# Variants of a minibinder against a bacterial PIN domain-containing protein

The target is a bacterial PIN domain-containing protein.

Target sequence: MHVLIDTNVVLDVLLNRYPFAHDAITIFKLPESVAYKYISASAVTDIYYIAYRELRDKQKVKDIIIRLLSIIHIADISEEDILFALNSDWNDFEDSVQNAVAESHNFDAIITRNSADFKKSNVNILSPKDFLQFISKN

Starting binder sequence: MDREELERLQRQAEILPEARRAIRERGVDEDQFRMFILYTLLFILAADNPEEERRVVEEYAEKMKGTEAYELTKDYFRELLAQ

In silico complex, binder last:
């Protein structure tokens, strides 16, 4: 399966945000034969900003992101993705961009704690828990 | 995915909050706590690479030897490497 990981799920791991981190960590440890994991290119800059606010060490944040990218892949954002997002009626623009990226890459799912924020999506929306339940049965 | 393999990964993920709780309840030095958090993250990011997991745990032990944080957490890291 090829899945887009919502920025907030990544941050649950990076910032040790329990209880949410438990299922997110499990997803990070899945082998690529089970799940090929992606973040949108815009998520990298958001992760840097938020992690820096917590850790206050630029070199540590950069090192963490480099290691994150050894197990999670970047999904490019095209001009068409941005235009698609701008022309859609979503409450959160950042979520609409993540959705546009998932649609243009034909990803199997978006993994997010906030399924309500993705209710307008044509992509399968799974919580971390529901995704783990799905892969346990298949 | 094999249910038994998924349950193993979930059990590994459960060990980390137990270790975090133990170190937090003892109120260790903030620098020690930050180092513990960093090394748990590096362990997570080593993912399906057992050699890298061992390297992370060995580096933690070397850098934190003699600290209260290490004494409170060393057995949790051994458990992580075991399964």
């Amino acid at each position: 399966m090829h899945v887009l990981i919502d920025t907030n799920v990544v941050l649950d791991v990076l910032l040790n945000r329990y209880p949410f981190a438990h299922d997110a960590i499990t997803i990070f440890k899945l082998p690529e034969s089970v799940a090929y994991k992606y973040i949108s290119a815009s998520a990298v800059t958001d992760i840097y900003y938020i992690a820096y606010r917590e850790l206050r060490d630029k070199q540590k944040v950069k090192d963490i992101i480099i290691r994150l990218l050894s197990i999670i892949h970047i999904a490019d954002i095209s001009e068409e993705d941005i235009l698609f997002a701008l022309n859609s009626d979503w409450n959160d623009f950042e979520d609409s961009v993540q959705n546009a990226v998932a649609e243009s890459h034909n990803f199997d799912a978006i993994i997010t704690r906030n399924s309500a924020d993705f209710k307008k999506s044509n992509v399968n929306i799974l919580s971390p828990k529901d995704f783990l339940q799905f892969i346990s049965k298949n | 995915m094999d249910r038994e393999e998924l349950e193993r990964l979930q059990r590994q993920a459960e060990i980390l909050p137990e270790a975090r709780r133990a170190i937090r309840e003892r109120g260790v030095d903030e620098d020690q706590f930050r180092m513990f958090i960093l090394y748990t993250l590096l362990f997570i990011l080593a993912a399906d690479n057992p050699e890298e997991e061992r390297r992370v745990v060995e580096e933690y032990a070397e850098k934190m030897k003699g600290t209260e944080a290490y004494e409170l957490t060393k057995d949790y890291f051994r458990e992580l490497l075991a399964q």

All structures and outcomes here are computed predictions, not measurements.

## The binder's second helix and the loop after it

Q: Binder R34 grazes target E54 and L55, while binder I44 rests against target V13, I25 and F28. What does R34L+I44M do?

A: The pair is predicted to be very harmful, so the starting design remains the current lead. L34 stays marginal, and M44 loses target F28. Flexible methionine may fit this hydrophobic patch less well than branched isoleucine, though neither swap is tested alone.

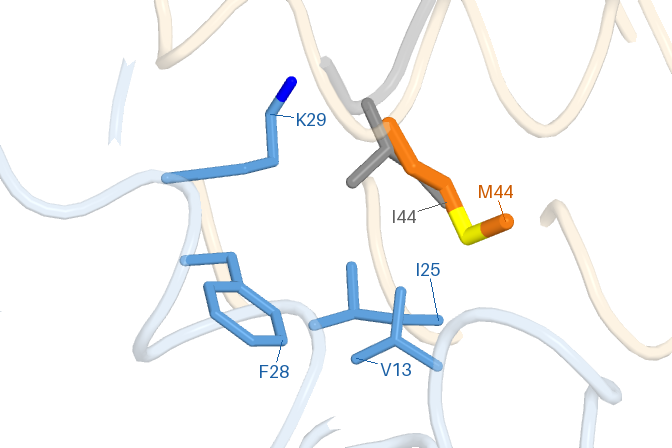
I44M beside target V13, I25, F28 and K29, with the old side chain gray, the new one orange and target residues blue. Here and below, any dashes link polar atoms that lie close in one sampled model; the discussion ignores those that don't recur across predictions.

Q: Binder I37 touches target N16. How does I37L fare?

A: It is predicted to be harmless but brings no gain, and is not kept. Leucine only brushes N16, which suggests that this contact contributes little.

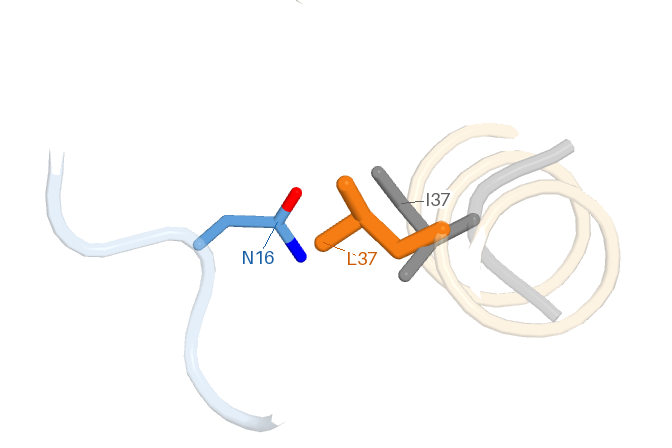
I37L beside target N16.

Q: Binder L42 leans on target R67, and binder I44 on target V13, I25 and F28. What comes of L42I+I44M?

A: The swaps are predicted to be very harmful and are dropped. I42 adds target I64, but M44 retains only I25, and binder L45 also loses target F28. Both candidates containing M44 do badly, casting suspicion on methionine without isolating it.

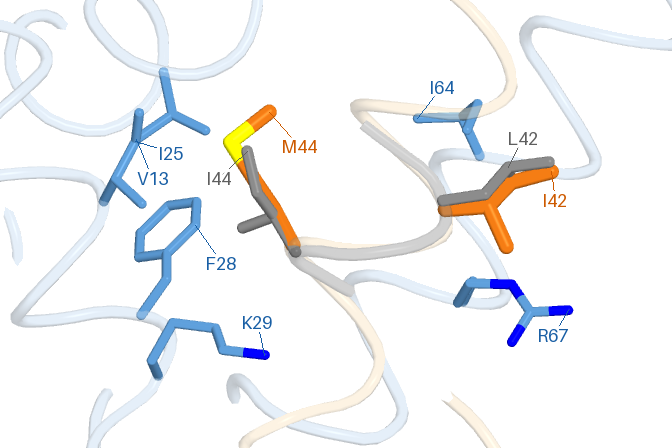
L42I+I44M with target V13, I25, F28, K29, I64 and R67.

Q: Binder A47, in the loop after helix 2, contacts target I71. What happens with A47L?

A: This swap is predicted to be very harmful, and alanine stays. Leucine reaches target K29, but binder I44 loses target F28, and binder Q12 and L16 lose target K29 and I25. The added bulk probably disturbs neighboring packing.

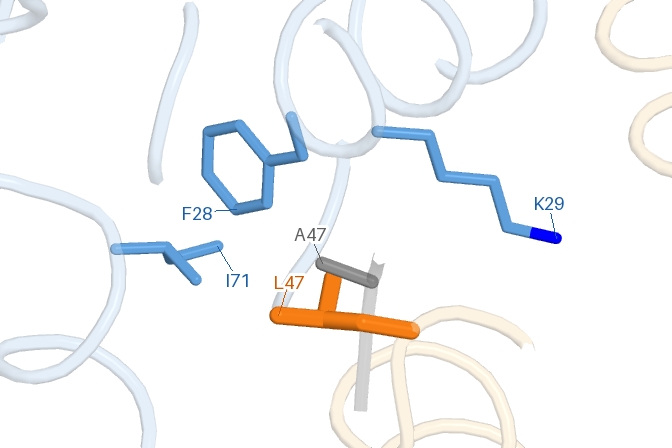
A47L near target F28, K29 and I71.

## The first helix and the loop near target K29

Q: In binder helix 1, Q10 makes a backbone hydrogen bond to target H22 and touches target T26, while E14 lies against the same histidine. What about Q10D+E14L?

A: Predicted to be harmful, the pair is set aside. The binder shifts, leaving D10 without a lasting contact and L14 just skimming target I66. Losing the hold around H22 may be the cause, and either swap could be responsible.

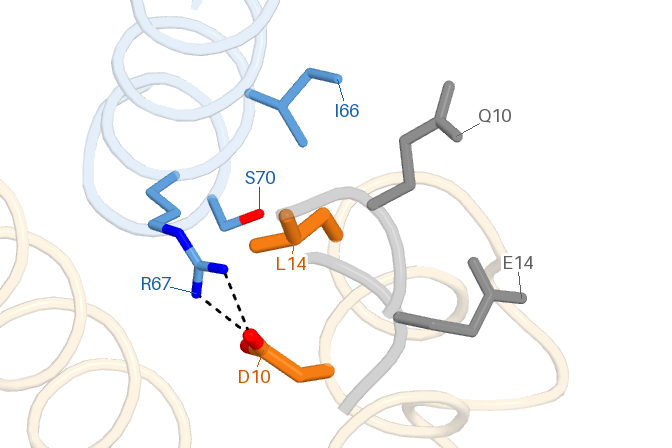
Q10D+E14L with target I66, R67 and S70, the old binder overlaid on the new pose.

Q: Binder A47 sits against target I71. What is the effect of A47I?

A: It is predicted to be very harmful and is discarded. Isoleucine adds target F28 and K29, yet binder Q12, L16 and I44 lose the same contacts as with leucine. This position seems to have little room for a large side chain.

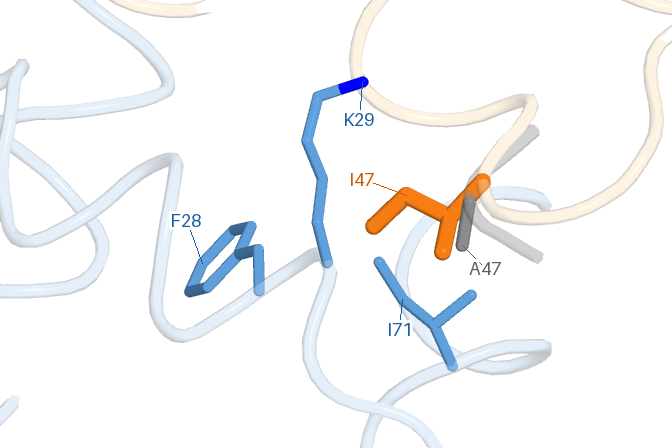
A47I near target F28, K29 and I71.

Q: Binder R20, in helix 1, lies against target Y18. How does R20Y compare?

A: R20Y is predicted to be very helpful, and this candidate becomes the current lead. Tyrosine settles against target N16. Binder P17 trades target Y18 for I25, while binder A13 and R34 gain target T26 and L55, respectively. The uncharged ring may suit this target loop better, letting both helices sit more closely.

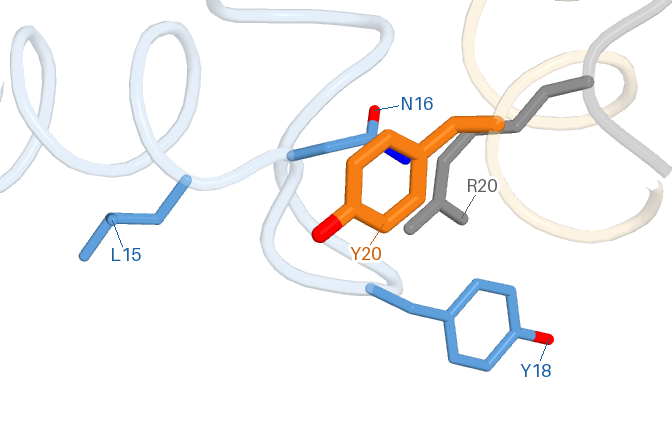
R20Y beside target L15, N16 and Y18.

Q: Binder P17, also in helix 1, now touches target I25. What does P17Q do?

A: The swap is predicted to be harmful, so the current lead stands. Q17 hydrogen-bonds to target N16 and the H22 backbone and touches A21, but binder A13, I37 and L45 lose target T26, L55 and F28, respectively. In this setting, the polar bonds apparently do not repay the lost packing.

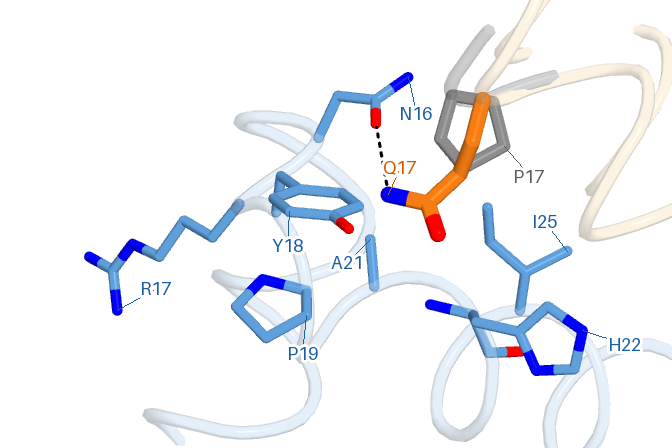
P17Q among target N16, Y18, A21, H22 and I25.

## Around target K60, H22 and K29

Q: Binder L38, in helix 2, contacts target K60 and I64. Binder A47 now touches target K29 and bonds to it through the backbone. What follows from L38Y+A47G?

A: Together they are predicted to be helpful, and both join R20Y in the current lead. Y38 keeps leucine's partners, adds target L55 and hydrogen-bonds to target D63, while G47 preserves the backbone bond. A ring with a polar tip plausibly suits this mixed surface, and glycine avoids bulk, but their contributions cannot be separated.

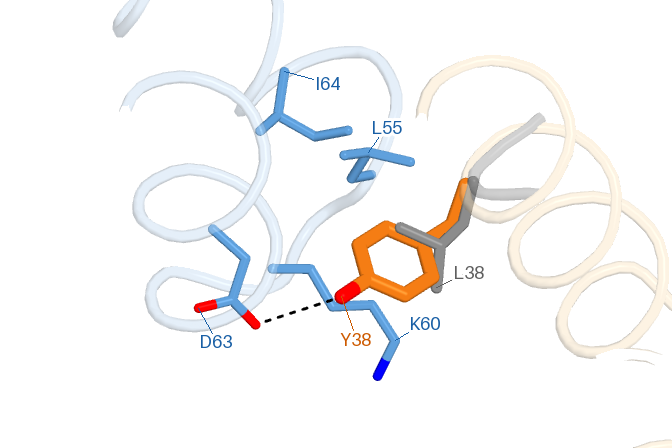
L38Y with target L55, K60, D63 and I64.

Q: Binder E14 rests on target H22. How does E14P turn out?

A: The prediction is that it is harmless, and it is not adopted. Proline keeps H22, and binder P17 gains target H22 and I25, while binder Q10 loses target H22 and T26. These changes may roughly cancel.

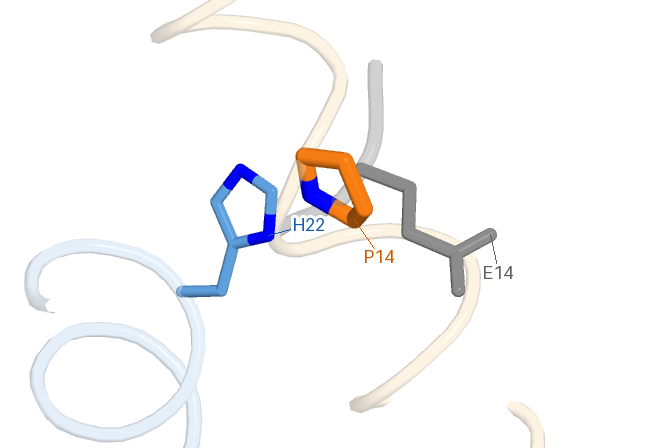
E14P beside target H22.

Q: Binder loop residue D48 shares a backbone-to-backbone hydrogen bond with target K29. What does D48S change?

A: Serine is predicted to be harmless, leaving the current lead as it is. The bond survives, consistent with an interaction that needs no particular side chain.

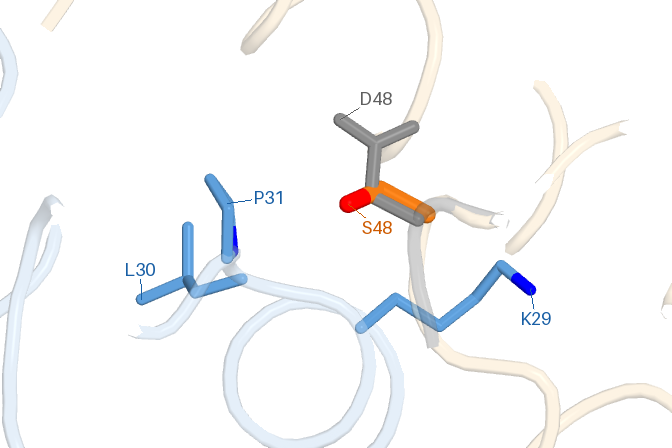
D48S near target K29, L30 and P31.

Q: Binder E53, in helix 3, forms a salt bridge with target K29, while binder A82, in helix 4, has no regular target partner. What about E53R+A82E?

A: This combination is predicted to be very harmful and is dropped. Neither new residue engages the target, and K29 loses both the bridge and its bonds to the backbone of binder F43 and D48. Charge reversal beside the lysine is the likelier cause, although it is not tested separately.

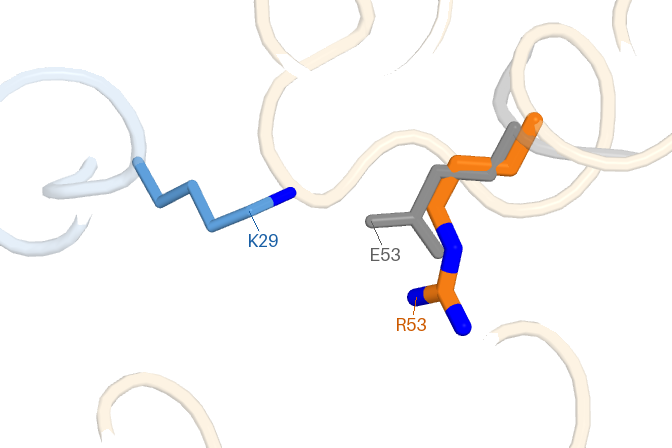
E53R with target K29.

Q: Binder M1 nestles among target L30, P31, V34 and I135 and bonds to the I135 backbone. Binder D48 bonds to the backbone of target K29. How does M1E+D48Q fare?

A: It is predicted to be harmful, and neither swap is kept. E1 makes no stable contact, and Q48 touches target P31 but lacks the backbone bond. Glutamate probably suits the hydrophobic patch poorly, though the lost bond may matter too.

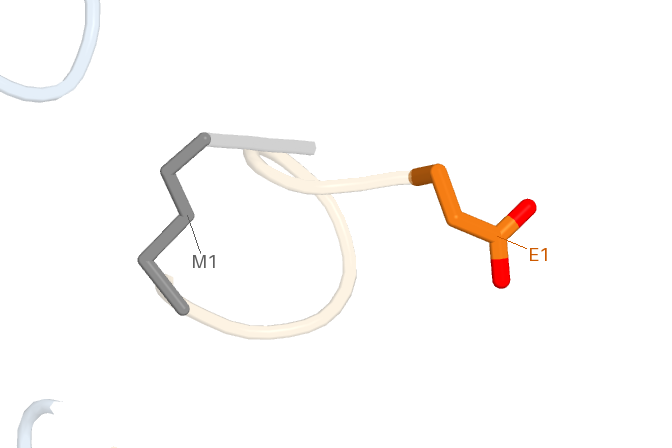
M1E with the old binder overlaid on the new pose and no target residue near enough to draw.

## Along the binder's first and second helices

Q: In the current lead, binder P17 touches target Y18, and binder I37 touches target L55. What results from P17Q+I37R?

A: The pair is predicted to be helpful, and both swaps enter the current lead. R37 forms a salt bridge with target E54 and hydrogen-bonds to the backbone of target V13 and L14. Q17 only brushes target N16, Y18, A21 and H22. Since P17Q alone is predicted to be harmful in an earlier lead, arginine's reach and charge are the likelier source of the gain, but no candidate isolates I37R.

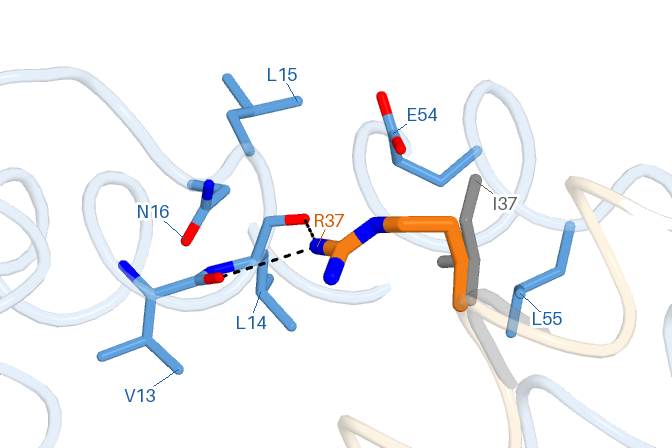
I37R among target V13, L14, L15, N16, E54 and L55.

Q: Binder L9 contacts target K29 and L30, and binder L45 contacts target F28, I64, R67 and L68. What does L9F+L45F do?

A: The swaps are predicted to be harmless and are not carried forward. F9 adds target P31, and F45 adds target V13, L14 and I71, but binder positions 44 and 45 both lose target F28. The larger rings seem to redistribute packing without improving it.

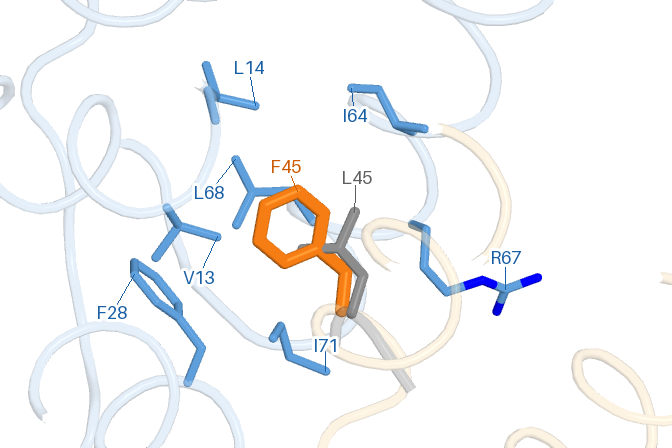
L45F with target V13, L14, F28, I64, R67, L68 and I71.

Q: Binder R3 grazes target S136, while binder Q10 touches target H22 and T26, with a backbone bond to H22. What happens with R3S+Q10Y?

A: This pair is predicted to be harmless, and the current lead is unchanged. S3 has no consistent partner, while Y10 keeps glutamine's contacts and adds target L132. The contacts do not explain why that brings no gain.

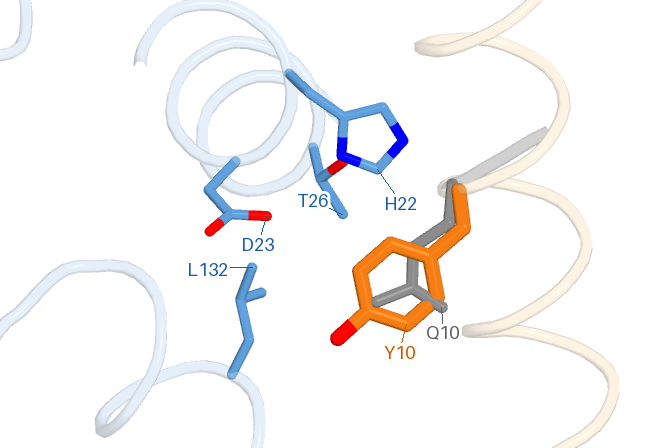
Q10Y near target H22, D23, T26 and L132.

## The whole interface

The best design carries P17Q+R20Y+I37R+L38Y+A47G, a set predicted to be very helpful relative to the start.

Final binder sequence: MDREELERLQRQAEILQEAYRAIRERGVDEDQFRMFRYYTLLFILAGDNPEEERRVVEEYAEKMKGTEAYELTKDYFRELLAQ

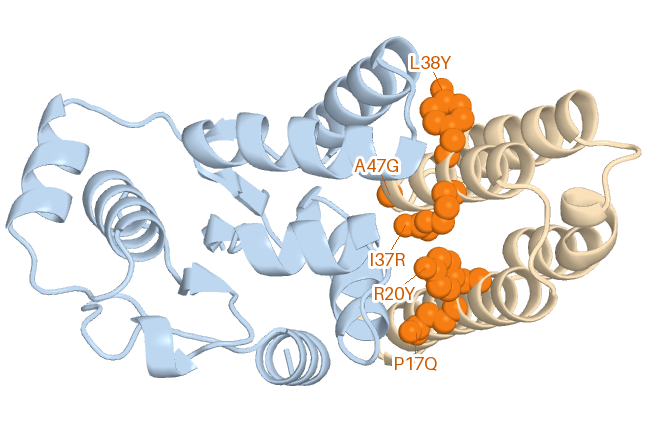
The whole final complex, with the target pale blue, the binder pale orange and side chains that differ from the start as orange spheres.

The predictions favor a hydrophobic center, with binder L41, I44 and L45 covering target V13, L14, I25, F28, I64 and L68. Binder M1 covers a separate nonpolar patch around target V34, and binder Q10 and A13 sit against target H22.

Around that center, they favor tyrosine at binder position 20, against target N16. As parts of paired swaps, they also favor arginine at 37, reaching target E54, and tyrosine at 38, reaching target D63. Binder position 47 does best small, and acidic binder E52 and E53 complement target R67 and K29.

The predictions argue against bulky side chains at binder position 47 and against P17Q alone. With less certainty, because the swaps come in pairs, they also disfavor methionine at 44, a positive charge at 53, glutamate at 1, and Q10D+E14L.